User: Here is the target, from a Gammaproteobacteria glycosyltransferase family 2 protein: MRCALVIPTRNAGAHLDRLLPALAAQRRQPDSILVVDSRSSDDTVERFRAFGARVEVIEPASFNHGGTRRWASQQVEADALVYLS

And the starting minibinder: SKELEEKLREILIRVLDLAIIQLMAVGYARISFTEKGEGREISYRIDIDKVDVESEEARRKARILERYKKKLEEGEITAEEAMEELQRELAQ

The predicted pose of the binder on its target:
Amino acid sequence: MRCALVIPTRNAGAHLDRLLPALAAQRRQPDSILVVDSRSSDDTVERFRAFGARVEVIEPASFNHGGTRRWASQQVEADALVYLS
Amino acid sequence: SKELEEKLREILIRVLDLAIIQLMAVGYARISFTEKGEGREISYRIDIDKVDVESEEARRKARILERYKKKLEEGEITAEEAMEELQRELAQ
Repeated sequence: MRCALVIPTRNAGAHLDRLLPALAAQRRQPDSILVVDSRSSDDTVERFRAFGARVEVIEPASFNHGGTRRWASQQVEADALVYLS
Repeated sequence: SKELEEKLREILIRVLDLAIIQLMAVGYARISFTEKGEGREISYRIDIDKVDVESEEARRKARILERYKKKLEEGEITAEEAMEELQRELAQ
């Protein structure tokens, strides 16, 4: 079973210091990670890309919880989508 | 069906693992999943309000999540049973 992790984000730099090492330490990694970034101004995008995630940057005005979730489901090949807000 | 139950159990194991990670990293958890199956719209949500990441409350909630992850891994309960029990325990 393929599982995709979807992370909507903006300016998450401080959280990434704790989050990314914890994700890296998991015994079972998600099959893919899609980050939907609402135009971060800090190093969020660079840090997620260095981690190995696919990052799609969108305009903040384009963000819509339902529409962005539906759009994300069309971007990945997966049996399940897990959203981490 | 047993195939669906097994799939949901596997997904929930991953969801609980991520919830533990988020809780310990930022002090809250907000995770949901949707299964990509035709004609099936089954979803679960873990929502844990903010606590101090180094607090005993954070550790207590992390232990609850870990216990259910282990029960699911060992086949002791279904995803539905786990979510029902989790909702009650996390509300305490």

Where do they meet?

Expert: The binder's first helix lies across target residues including M1, L5, Q26 and V82, while its first strand pairs with the target's backbone from D79 to S85. Every structure and binding verdict here comes from computation, not experiment.

User: What does E10->Y/R30->L do to the binder?

Expert: Helix residue E10 grazes target M1 and R28, and strand residue R30 pairs with target S85. This variant is predicted to bind far worse. Y10 rests against M1 and R28, but the pose shifts, with L30 meeting target R69 and pairing with Y83 instead. Disturbed strand pairing may be responsible, though neither edit can be blamed alone.

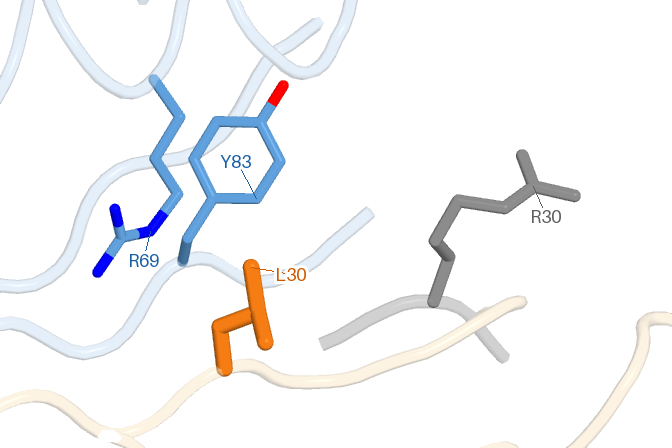
R30->L near target R69 and Y83, with the old binder overlaid on the new pose, the old side chain gray, the new one orange and target residues blue. Here and below, any dashes link polar atoms that lie close in one sampled model; the text follows the consensus of the predictions, so the two can differ.

User: And E35->F?

Expert: E35, on the strand, only brushes target D79 and A80. Predicted binding is better, making this the best design so far. F35 lies against target M1 and D79, probably adding nonpolar contact while removing a negative charge near that aspartate.

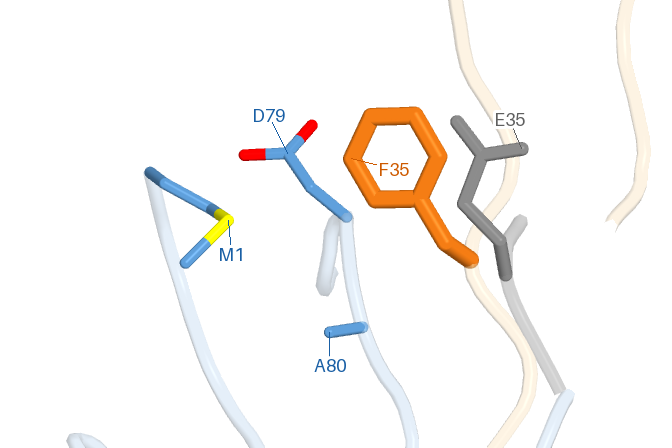
E35->F beside target M1, D79 and A80.

User: Keeping F35, what about I31->W?

Expert: Strand residue I31 sits against target V82 and L84. The variant is predicted to bind far worse. W31 retains only L84, and binder D17 and E54 lose their links to target Q26 and R18. Tryptophan seems too bulky here.

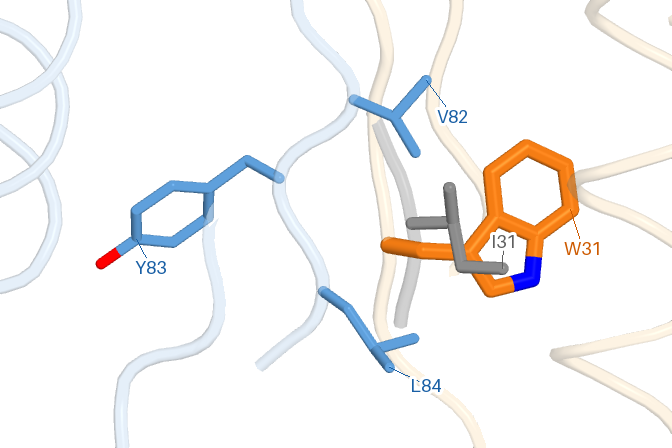
I31->W with target V82, Y83 and L84.

User: How does M24->S fare?

Expert: M24, in the first helix, hydrogen-bonds through its backbone to target R18. Predicted binding is about the same, so M24 stays. Serine keeps that bond, which presumably needs no particular side chain.

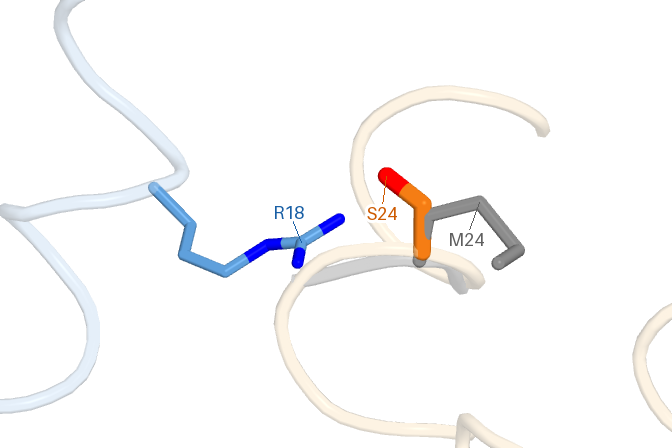
M24->S next to target R18.

User: What happens with L18->A?

Expert: Helix residue L18 contacts target L5 and Q26. This variant is predicted to bind worse. Alanine hardly reaches the target, and binder D17 loses its hydrogen bond to Q26. A methyl group likely leaves this largely hydrophobic patch underfilled.

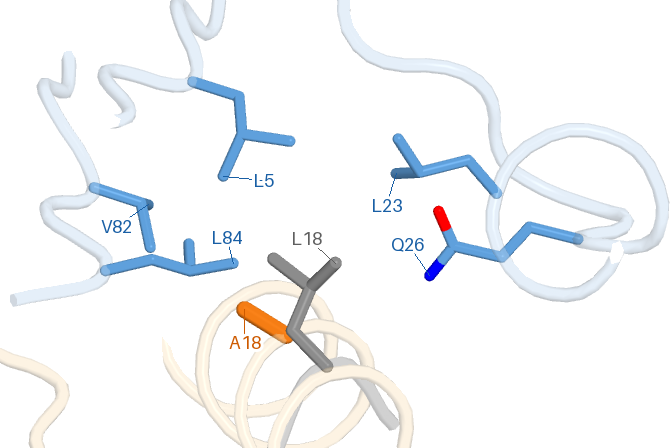
L18->A among target L5, L23, Q26, V82 and L84.

User: And M24->Q?

Expert: M24 again offers just its backbone bond to target R18. Predicted binding is essentially unchanged, and the edit is not kept. Q24 has no lasting target contact, suggesting this position contributes little.

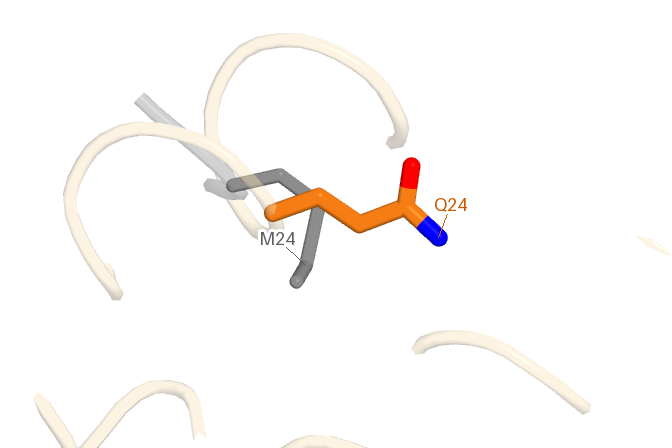
M24->Q, with no target residue close enough to draw.

User: What about L18->F/I31->V?

Expert: L18 touches target L5 and Q26, and I31 touches target V82 and L84. The pair is predicted to bind about as well as the best design so far, which stands. F18 adds target L23 and V82 to its contacts, while V31 makes only glancing ones. The edits may offset each other, or both may simply be tolerated.

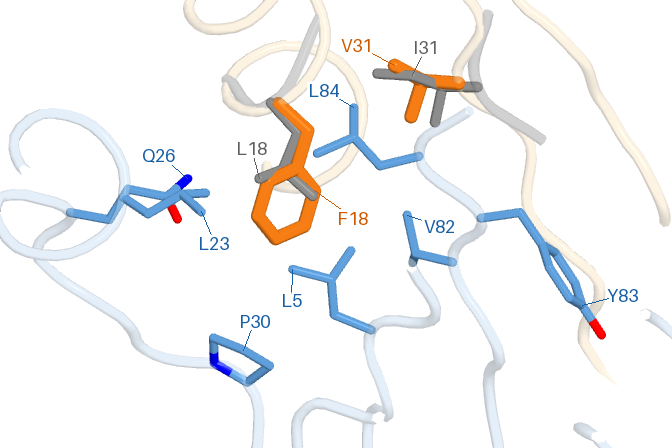
L18->F/I31->V amid target L5, L23, Q26, V82 and L84.

User: How about R30->P/F33->M?

Expert: On the strand, R30 pairs with target S85 and F33 leans on target V82. The prediction is for far worse binding. Both interactions survive, although binder Y28 loses its hydrogen bond to the S85 backbone. The contacts hardly explain so large a drop. Proline may strain the strand, or methionine may replace the ring poorly.

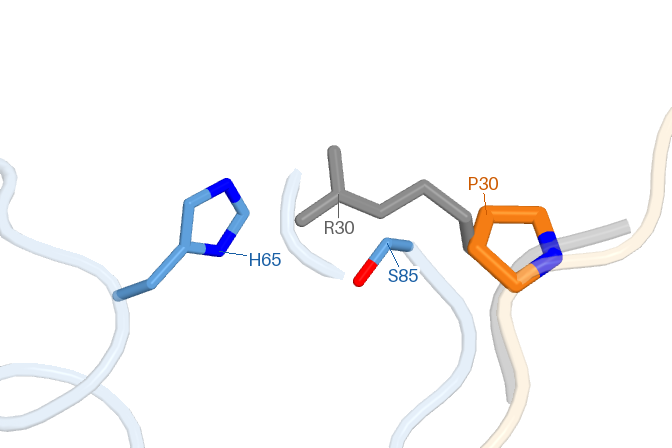
R30->P near target H65 and S85.

User: What does E10->F/I31->E do?

Expert: In the best design so far, E10 touches target M1 and forms a salt bridge with R28, while I31 covers target V82 and L84. This variant is predicted to bind far worse. F10 keeps only M1, and E31 only L84. A charge on that hydrophobic patch is plausibly costly, but so is losing the salt bridge.

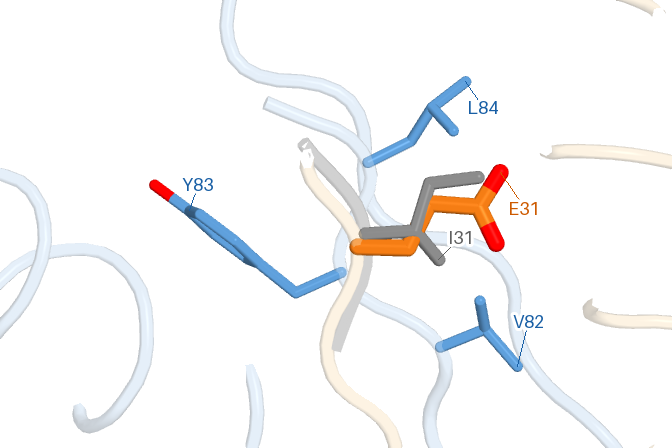
I31->E facing target V82, Y83 and L84.

User: And K36->R?

Expert: K36, on the strand, pairs with the backbone of target D79. Predicted binding holds level, so K36 remains. Arginine preserves both the pairing and the charge, which probably explains the tie.

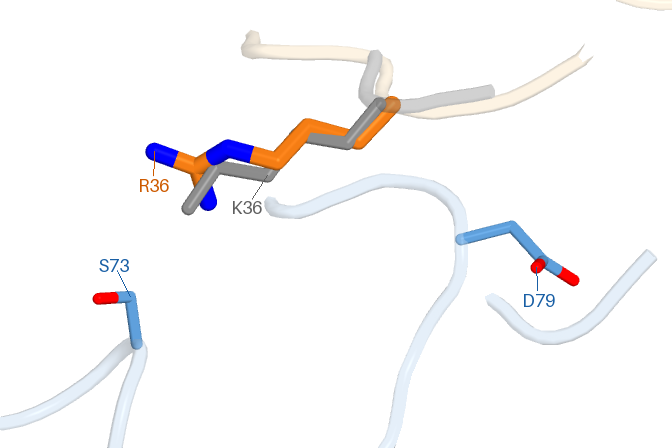
K36->R beside target S73 and D79.

User: What comes of I11->L/Q22->E?

Expert: In the helix, I11 contacts target M1 and A80, and Q22 contacts target L84. The variant is predicted to bind similarly, and neither edit is adopted. Those contacts persist, and E22 adds a hydrogen bond to target H15, perhaps balanced by the polar contacts lost at binder Y28 and E54.

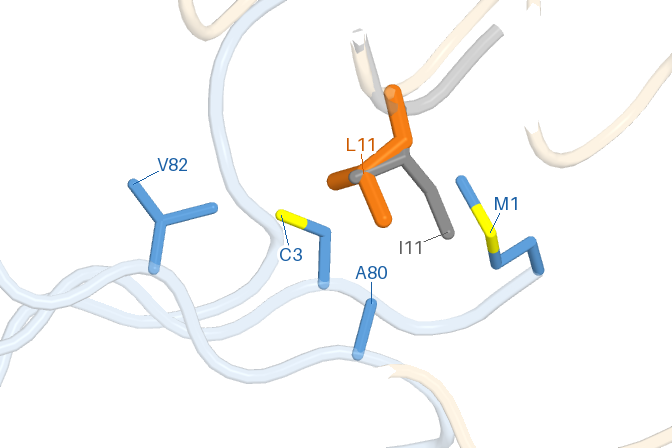
I11->L with target M1, C3, A80 and V82.

User: What about D17->V/L18->Q?

Expert: Helix residue D17 hydrogen-bonds to target Q26, while L18 rests on target L5 and Q26. Binding is predicted to be worse. V17 still touches Q26, and Q18 hydrogen-bonds to it while touching L5. A polar amide may suit this patch less than leucine, though the loss of D17 could also matter.

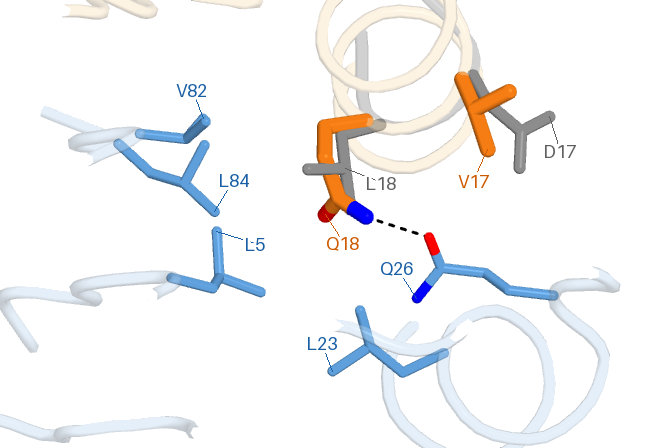
D17->V/L18->Q near target L5, L23, Q26, V82 and L84.

User: And R30->E?

Expert: R30 holds target S85 through backbone hydrogen bonding. Predicted binding barely moves, and R30 stays. E30 keeps the pairing and lies against S85, so backbone geometry appears to matter more here than charge.

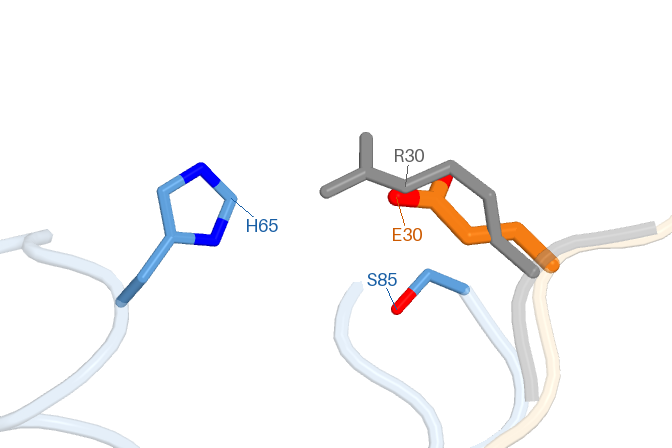
R30->E alongside target H65 and S85.

User: How does I31->V/T34->V fare?

Expert: I31 contacts target V82 and L84, and T34, also on the strand, pairs with target L81. This variant is predicted to bind better and becomes the best design so far. V34 keeps the pairing, while V31 only skims target V82, Y83 and L84, so the contacts offer no clear explanation. Valine suits strands, and a nonpolar side chain may be welcome near L81, but neither edit is tested alone.

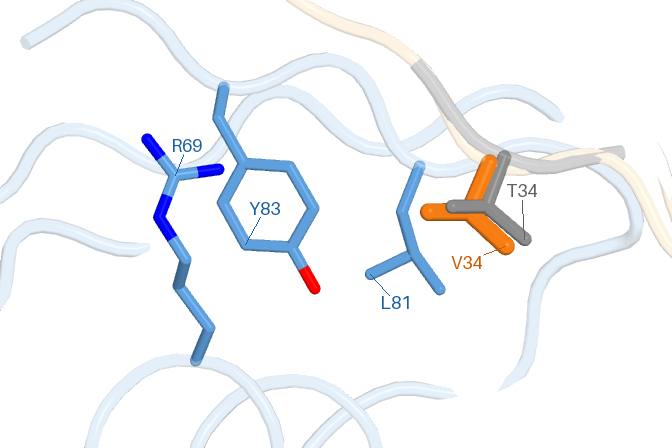
T34->V near target R69, L81 and Y83.

User: With both valines carried forward, what about K7->Q?

Expert: K7, early in the first helix, touches target M1. The variant is predicted to bind about equally well and is not kept. Q7 still touches M1, and binder F35 gains contact with target A80. The lysine's charge seems dispensable.

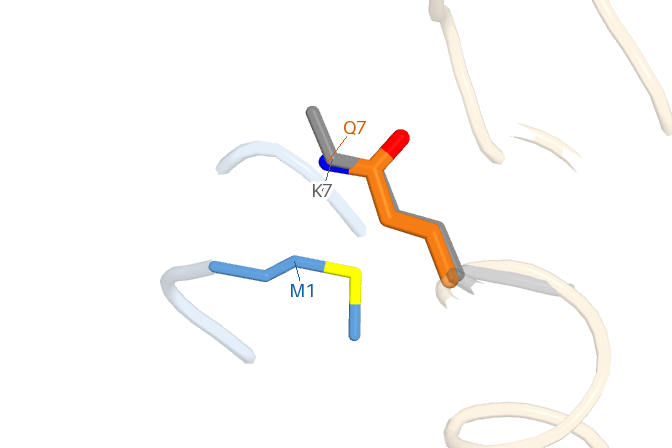
K7->Q next to target M1.

User: And E73->D?

Expert: E73, in the binder's second helix, has no stable contact with the target. Predicted binding stays much the same, so E73 remains. Aspartate makes no stable contact either, as expected outside the interface.

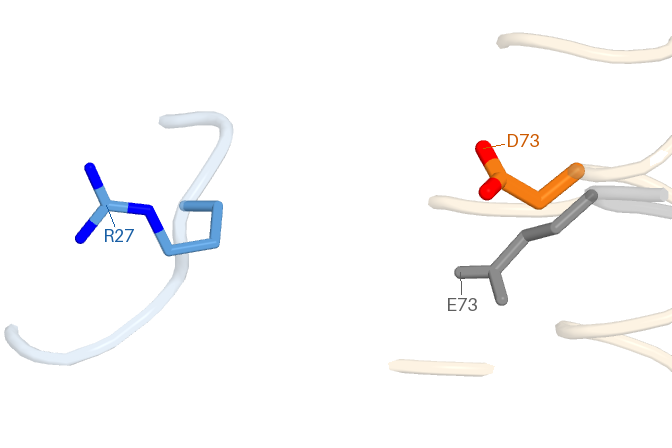
E73->D with target R27.

User: Which design is best overall?

Expert: The one carrying I31->V/T34->V/E35->F, which is predicted to bind far better than the start, with a confidently modelled interface: SKELEEKLREILIRVLDLAIIQLMAVGYARVSFVFKGEGREISYRIDIDKVDVESEEARRKARILERYKKKLEEGEITAEEAMEELQRELAQ

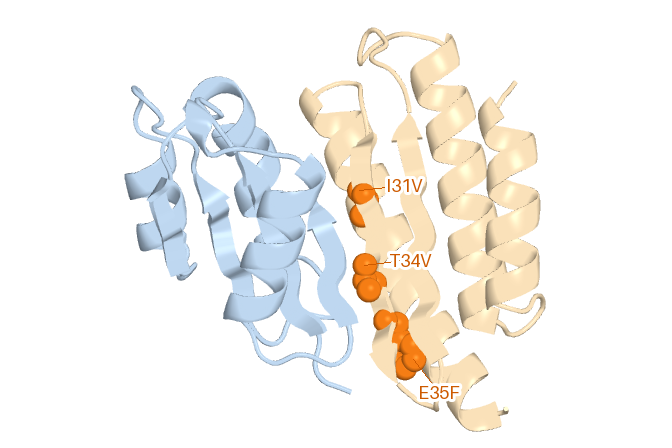
The final complex, with the target pale blue, the binder pale orange and side chains that differ from the start as orange spheres.

User: What does this target want from a binder?

Expert: The predictions favor a paired strand beside a helix that covers the target's hydrophobic surface. Binder positions 30, 32, 34 and 36 bond through their backbones to target S85, Y83, L81 and D79. Position 30 accepts either charge, and valines at 31 and 34 help as a pair. Binder F33 rests on target V82, and phenylalanine beats glutamate at 35, against target M1 and D79.

On the helix, binder I11, V15 and I21 supply nonpolar contact and D17 hydrogen-bonds to target Q26. Position 18 appears to prefer a sizeable hydrophobic side chain, although L18 is not among the final model's firm contacts. Positions 7, 24 and 73 tolerate the edits tried.

The predictions argue against alanine at 18 and tryptophan at 31. Less certainly, because these edits come paired with others, they also disfavor a polar residue at 18, a charge at 31, aromatics at 10, and leucine or proline at 30.